# Substitutions in an antibody Fv against a Nostocales DUF559 domain

The surface this antibody covered was mostly helical, with a strand and some loops alongside, and it mixed charged side chains with hydrophobic patches. It belongs to a DUF559 domain-containing protein from Nostocales. The structures were modelled and every binding verdict is a prediction from them, so nothing here was measured.

Target: MRFSSQAEVEIAKALDRVNVFFLPKCLARLTDPRKTGSRGNIEPDFFVCYEGKCGILEVDGPSHKPESRVNEQERDRLFQHNGIAIVQRFTHSKCEQYPDEVVGEFLQLIKKIG

Starting Fv: VH: EVQLVQSGAEVKKPGASVKVSCKASGYDFLDYSIHWVRQAPGQGLEWMGRINPGYGDTNYAQKFQGRVTMTRDTSISTAYMELSRLRSDDTAVYYCARAMLSYWGQGTLVTVSS VL: QSVLTQPPSVSEAPRQRVTISCSGSSSKIGQMGMHWYQQLPGKAPKLLIYYDNKRTAGVSDRFSGSKSGTSASLAISGLQSEDEADYYCAALEVLEFHYVFGGGTKLTVL

Folding the sequences together gives this model.
Amino acid sequence: MRFSSQAEVEIAKALDRVNVFFLPKCLARLTDPRKTGSRGNIEPDFFVCYEGKCGILEVDGPSHKPESRVNEQERDRLFQHNGIAIVQRFTHSKCEQYPDEVVGEFLQLIKKIG
Amino acid sequence: EVQLVQSGAEVKKPGASVKVSCKASGYDFLDYSIHWVRQAPGQGLEWMGRINPGYGDTNYAQKFQGRVTMTRDTSISTAYMELSRLRSDDTAVYYCARAMLSYWGQGTLVTVSS
Amino acid sequence: QSVLTQPPSVSEAPRQRVTISCSGSSSKIGQMGMHWYQQLPGKAPKLLIYYDNKRTAGVSDRFSGSKSGTSASLAISGLQSEDEADYYCAALEVLEFHYVFGGGTKLTVL
Repeated sequence: MRFSSQAEVEIAKALDRVNVFFLPKCLARLTDPRKTGSRGNIEPDFFVCYEGKCGILEVDGPSHKPESRVNEQERDRLFQHNGIAIVQRFTHSKCEQYPDEVVGEFLQLIKKIG
Repeated sequence: EVQLVQSGAEVKKPGASVKVSCKASGYDFLDYSIHWVRQAPGQGLEWMGRINPGYGDTNYAQKFQGRVTMTRDTSISTAYMELSRLRSDDTAVYYCARAMLSYWGQGTLVTVSS
Repeated sequence: QSVLTQPPSVSEAPRQRVTISCSGSSSKIGQMGMHWYQQLPGKAPKLLIYYDNKRTAGVSDRFSGSKSGTSASLAISGLQSEDEADYYCAALEVLEFHYVFGGGTKLTVL
């Protein structure tokens, strides 16, 4: 598996340890409602399915910068517009230091769908 | 420096409720979950639940489901745990702790007596 | 519900080495890692070791952790009187999101 950060490596290892299906850094095709009729590419950090339900787990860069939050919110809305109900974002440091909590918190949200 | 400062000791009668606060400083409150752990006199540690202060989602241990509510006020970096329908065996020191229970508050003694 | 089992007490002489064991009731408990907490009398717990063998910053290298299968150990070398405390192992059950603690071990330095 190819990852751009140690935090992503730790999340992938945690997902593997609990035997959960995931697609790391796969190319997704979607519609961007901000661009007239355009289809585009986006690469979620993790597309995760558990008990027949799916969501996106995103690993942030450095937290708390206002411009980073705007870009992250736009990205989340893009996934949601395209039918992904759960998009949850976690800081780089939490993912690197506490990957089991991140995965556990995320899977709790997945379980609560519908 | 990461600090979690809890509200003071409380004495309650059976059937009442108690709400303990935990004020966080030294880090971005939204980045890490807050857990609640209690310890009855002379006994071990018992995990009660957690809250993600950014998203507001919670998990509770089954033993406390229906009696515990965990909330937060992000404007003052404070988490709360409320336990209702108190019984004498709820007498304990209640701790808040940050993700992976890595930093702990000083504890709040709650005494439930007739 | 998973269970973590610790001896209720251990004792050893100053400057010696002691090991505190923690055994899980199933292979699932602790698969993400075992953590160890020290609780000095009248104080809040303090994280010593996380993910089996990683030491928290500022914790003496006299403290070490290891894990094999569902069994974990905390070792304390060069025992000092200030090491007298209760020690708890803990693990996160990830799929149910529940922290499990061992019953605790009281360490006495004789």

Numbering runs sequentially along each chain rather than by an antibody scheme. Each variant was built on and compared with the working design, meaning the best one so far.

## Heavy-chain Y55->F + D57->S

The model predicted that Y55->F + D57->S would bind less tightly than the starting design. In CDR-H2, phenylalanine still lay against target Q88 but lacked the hydroxyl that had bonded to the target R89 backbone. Serine removed a like-charge pairing with target E105, yet gave up packing on target L109. The neighbouring heavy-chain T58 also lost its backbone bond to target K112. Either substitution could have been responsible.

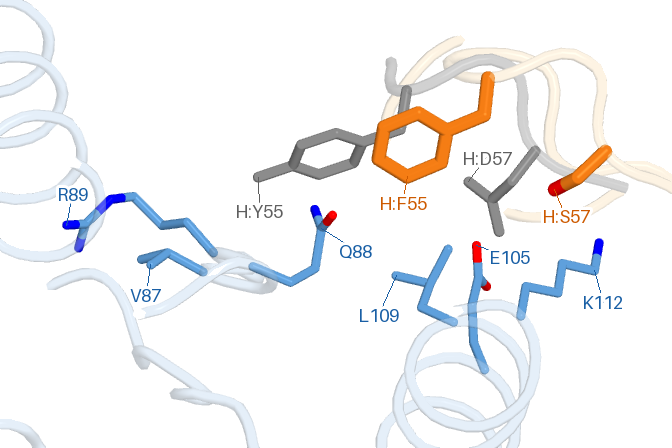
Heavy-chain Y55->F + D57->S near target Q88, R89, E105, L109 and K112, with old side chains gray, new ones orange and target residues blue. Each close-up shows one of several predicted models, with close polar atoms joined by dashes; the discussion ignores those that don't recur across predictions.

## Heavy-chain L30->A + light-chain F97->G

Relative to the working design, this pair greatly weakened the predicted association. Position 30 made no steady contact either way. The CDR-L3 phenylalanine, however, had covered target E101, G104, E105 and Q108 along one helix face, and glycine only grazed Q108. The salt bridge from heavy-chain R50 to target E105 went too. Removing the ring was the likelier cause, since target G104 has no side chain and leaves room that a large group can fill.

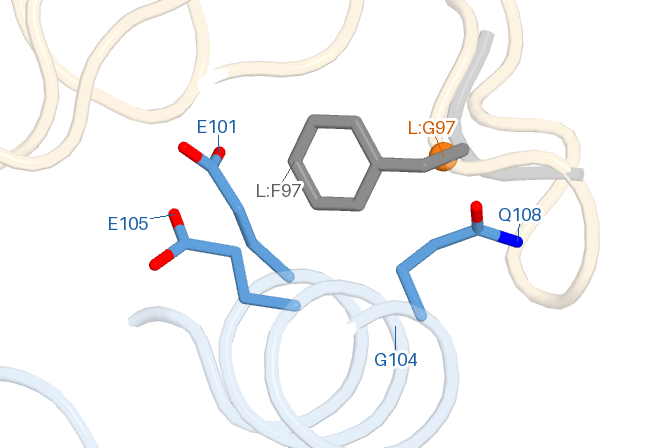
Light-chain F97->G beside target E101, G104, E105 and Q108.

## Heavy-chain S33->E + light-chain L95->I

For this pair, the predicted outcome was a loss of affinity. Isoleucine kept the leucine's contacts, including packing on target V18 and Y50. In CDR-H1, glutamate replaced serine's hydrogen bond to target E105 with a close approach between two acids, and heavy-chain R50 lost its salt bridge there. Repulsion was the plausible explanation.

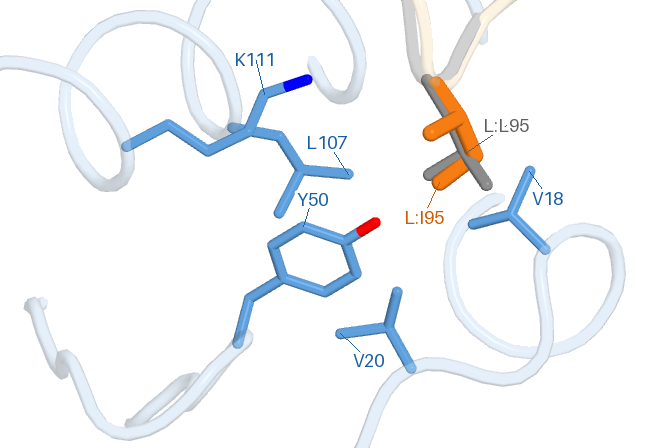
Light-chain L95->I among target V18, V20, Y50, L107 and K111.

## Heavy-chain D31->T + Y32->F

With these two CDR-H1 substitutions, engagement of the target was expected to be preserved. Threonine packed on target T91 as aspartate had. Phenylalanine gave up the hydrogen bond to target S93 but stayed against target K94 and Y98, which suggested the hydroxyl was dispensable.

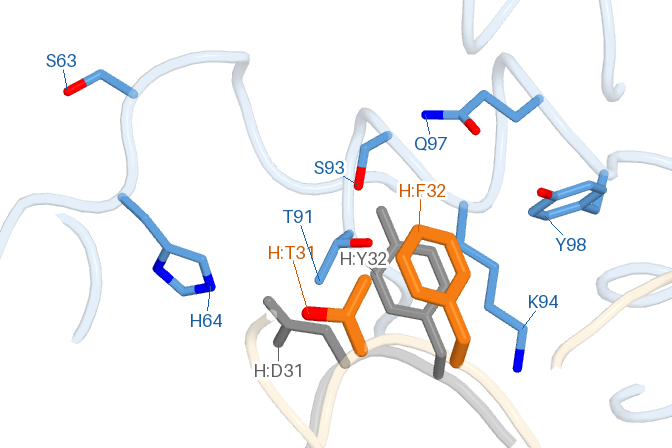
Heavy-chain D31->T + Y32->F near target T91, S93, K94 and Y98.

## Heavy-chain A99->T + light-chain T56->F

In the model, this pair appeared to leave the antibody better at binding, and it became the working design. The CDR-H3 alanine had touched only target Y98, whereas threonine also reached target K94 and E101. In CDR-L2, the new phenylalanine brushed target Y98 from a position with no steady contact before. A small branched side chain filling spare room in CDR-H3 could explain the gain, though neither substitution was tested alone.

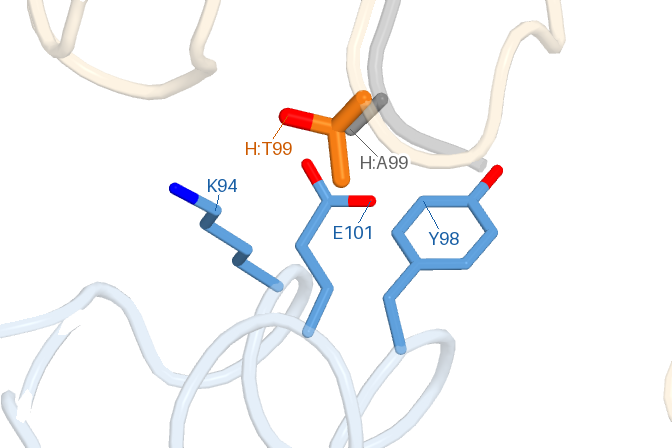
Heavy-chain A99->T beside target K94, Y98 and E101.

## Heavy-chain S33->R + light-chain L92->M

This variant was predicted to be far looser than the working design. It yielded no reliable bound structure, so its contacts could not be read. Serine had bonded to target E105, and the CDR-L3 leucine had rested on target E101. Arginine's charge should suit those acids, but its bulk may not have fitted, and methionine could also have contributed.

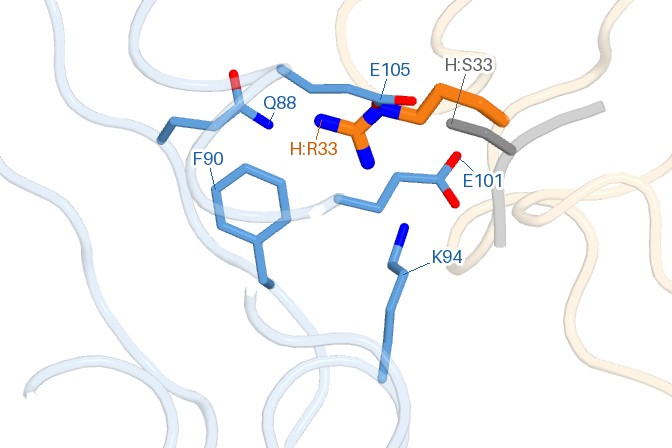
Heavy-chain S33->R with target K94, E101 and E105.

## Heavy-chain D31->N + T99->Q

The D31->N + T99->Q variant was expected to bind less tightly than the working design. Asparagine traded contacts with target H64 and T91 for a backbone bond to target K94. Glutamine formed hydrogen bonds to target K94, E101 and E105 but left target Y98. Meanwhile, heavy-chain Y32 came off target K94, and heavy-chain R50 lost its bridge to target E105. The new bonds apparently did not pay for what was displaced.

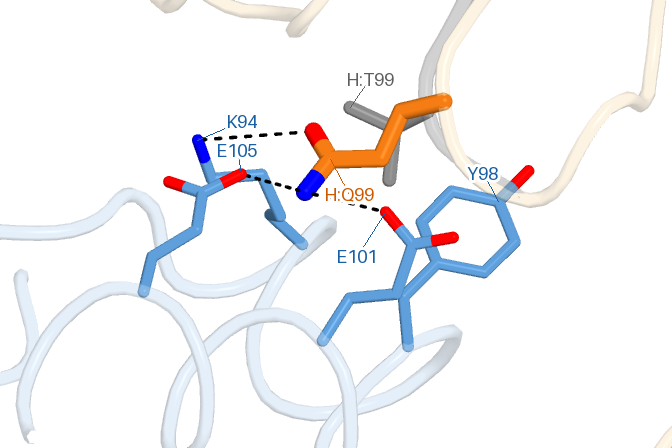
Heavy-chain T99->Q among target K94, Y98, E101 and E105.

## Heavy-chain D57->R + light-chain E96->D

Compared with the working design, this pair weakened the computed association. Light-chain position 96 only skimmed target Q108 and K111 with either acid. Arginine kept the packing on target L109 and added a hydrogen bond to target Q88, but heavy-chain S33 lost its bond to target E105 and heavy-chain Y32 left target K94. Those losses, or a positive charge placed near target K112, may have outweighed the new bond.

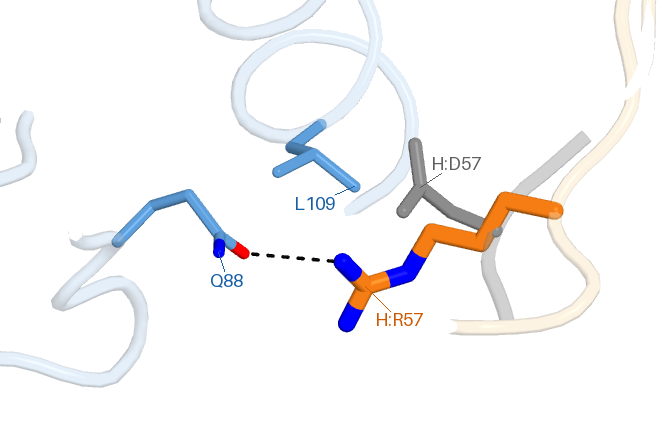
Heavy-chain D57->R next to target Q88 and L109.

## Heavy-chain Y55->I + light-chain F97->Y

The prediction for this pair was no real change in affinity. Tyrosine kept the ring on the helix and added a hydrogen bond to target E101. Isoleucine left target Q88 and R89 for target L109, while heavy-chain D57 gained a salt bridge to target K112. Either the effects cancelled or the backbone bond to target R89 had been worth little.

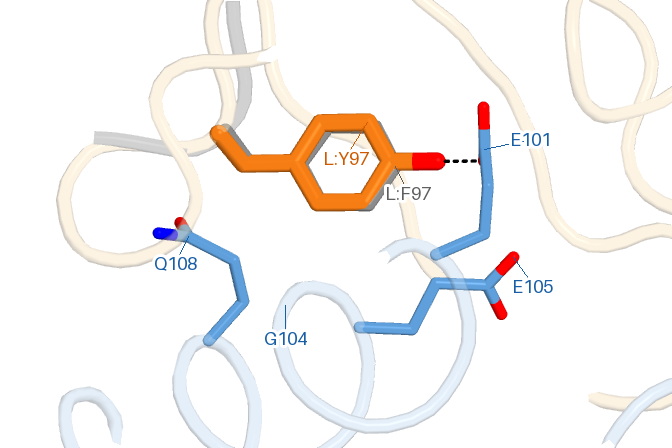
Light-chain F97->Y against target E101, G104, E105 and Q108.

## Heavy-chain D31->A + T58->Y

With D31->A + T58->Y in place, predicted engagement was maintained. Alanine dropped the hydrogen bond to target H64 and only lightly touched target T91 and K94, so the aspartate seemed to contribute little. Position 58 in CDR-H2 bonded to target K112 through its backbone, which tyrosine did just as threonine had.

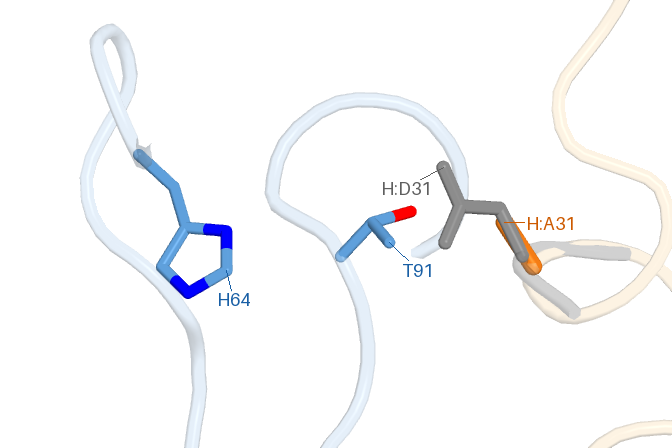
Heavy-chain D31->A near target H64 and T91.

## Heavy-chain S33->Y + light-chain L92->R

In the model, this pair left the antibody much worse at binding. Again no dependable complex emerged to compare with the old contacts at target E105 and E101. Acidic, basic and aromatic replacements for heavy-chain S33 had now all accompanied losses, consistent with limited space. Both of the large losses also involved light-chain L92, however, so the cause remained shared or uncertain.

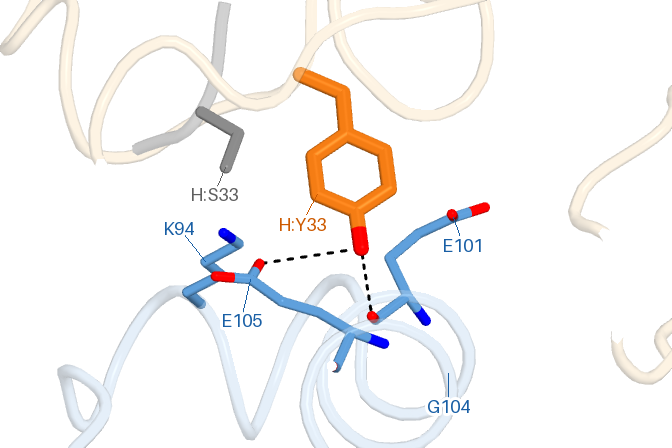
Heavy-chain S33->Y with target K94, E101, G104 and E105.

## Heavy-chain Y32->R + T58->F

This variant's predicted binding was indistinguishable from the working design's. Arginine reproduced the tyrosine's bond to target S93 and its packing on target K94 and Y98, presumably because its long side chain could stand in for the ring. Phenylalanine kept the backbone bond to target K112.

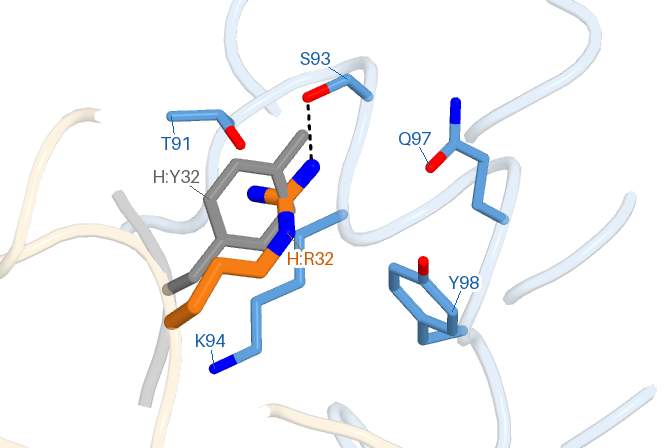
Heavy-chain Y32->R beside target S93, K94 and Y98.

## Heavy-chain Y55->N + M100->A

The Y55->N + M100->A variant was predicted to bind more tightly, and it became the working design. Asparagine exchanged the ring's contacts with target Q88 and R89 for a hydrogen bond to Q88, a natural pairing of amides. In CDR-H3, alanine kept methionine's packing on target Y98 and its backbone bond to target E101.

Heavy-chain D57 also bridged to target K112, but that had happened with isoleucine at position 55 without a net gain. The amide pairing, the trimmed methionine or both may have made the difference.

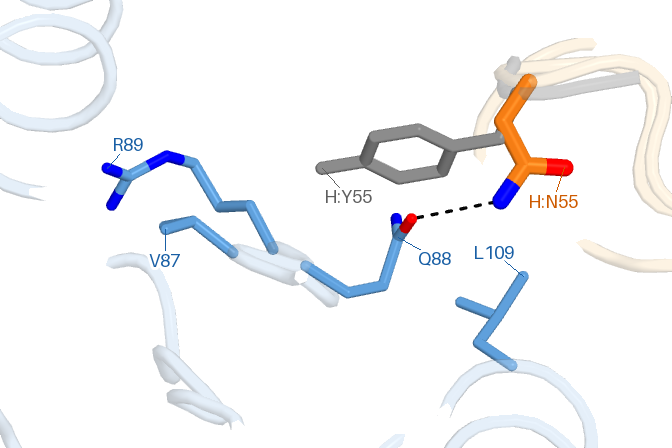
Heavy-chain Y55->N near target Q88, R89 and L109.

## Heavy-chain D28->N + light-chain L95->V

Relative to the working design, this pair did not appreciably alter the modelled association. Neutralising the CDR-H1 aspartate removed a salt bridge to target R69, apparently at little cost. Valine still packed on target V18 and Y50, kept the backbone bond to target K111 and added one to target Q108. That hydrophobic patch seemed to accept a shorter side chain.

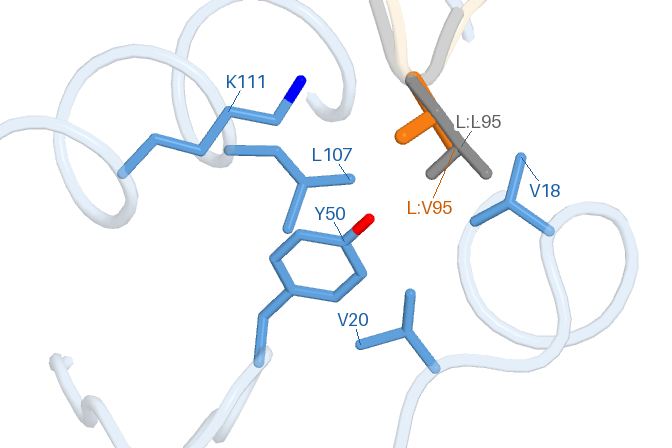
Light-chain L95->V among target V18, V20, Y50, L107 and K111.

## Light-chain Q31->M + Y99->R

Here the computed affinity was essentially unchanged. Methionine in CDR-L1 lost only a glancing contact with target R17. Arginine in CDR-L3 turned a hydrogen bond to target E101 into a salt bridge, but heavy-chain H35 and the heavy-chain A100 backbone both lost their bonds to that glutamate. It looked like an even exchange of partners.

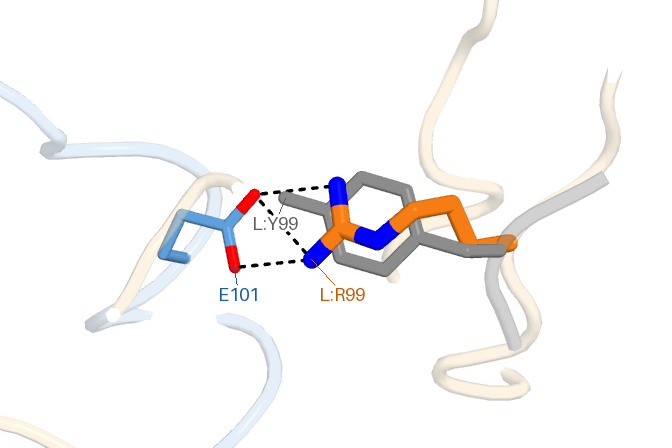
Light-chain Y99->R facing target E101.

## Light-chain Y50->F + F97->Y

With both aromatic swaps, engagement was predicted to hold steady. Light-chain framework position 50 packed on target Y98 with or without its hydroxyl. Tyrosine at position 97 again bonded to target E101 while covering target G104, E105 and Q108, and again there was no net gain. The rings seemed to matter more than their hydroxyls.

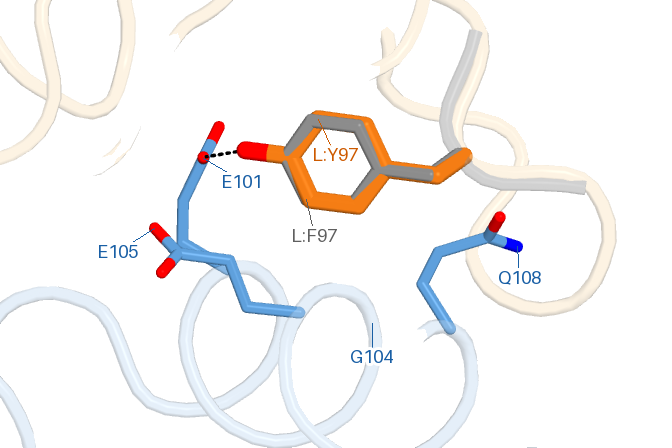
Light-chain F97->Y alongside target E101, G104, E105 and Q108.

## The resulting design

The best design carried heavy-chain Y55->N + A99->T + M100->A and light-chain T56->F. It was predicted to bind better than the starting Fv, with a confidently modelled interface.

Final Fv: VH: EVQLVQSGAEVKKPGASVKVSCKASGYDFLDYSIHWVRQAPGQGLEWMGRINPGNGDTNYAQKFQGRVTMTRDTSISTAYMELSRLRSDDTAVYYCARTALSYWGQGTLVTVSS VL: QSVLTQPPSVSEAPRQRVTISCSGSSSKIGQMGMHWYQQLPGKAPKLLIYYDNKRFAGVSDRFSGSKSGTSASLAISGLQSEDEADYYCAALEVLEFHYVFGGGTKLTVL

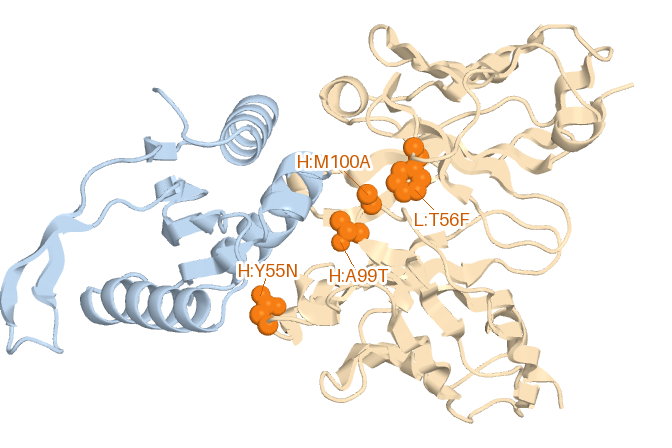
The whole final complex, with the target pale blue, the antibody pale orange and side chains that differ from the start as orange spheres.

## What this target wants from a binder

Because substitutions came in pairs, these position-level preferences are inferences. The predictions favor an interface centred on the target helix bearing E101, G104, E105 and Q108, covered by phenylalanine or tyrosine at light-chain 97. Target E105 was best served by a small serine at heavy-chain 33 and a salt bridge from heavy-chain R50. Every variant seen to lose that bridge fared worse. Target E101 took hydrogen bonds from heavy-chain H35, the heavy-chain 100 backbone and light-chain Y99, with light-chain L92 packed against it.

Near target K94 and Y98, the models favor compact CDR-H3 residues, namely threonine at heavy-chain 99 and alanine at 100, flanked by a ring or long side chain at heavy-chain 32. They also favor asparagine at heavy-chain 55 for target Q88, aspartate at heavy-chain 57 near target K112, and a branched hydrophobe at light-chain 95 for target V18 and Y50. Heavy-chain 28, 31 and 58 looked tolerant.

The predictions argue against removing the ring at light-chain 97, enlarging heavy-chain 33, replacing light-chain L92 or heavy-chain D57, and adding hydrogen bonds that displace the existing partners of target E105.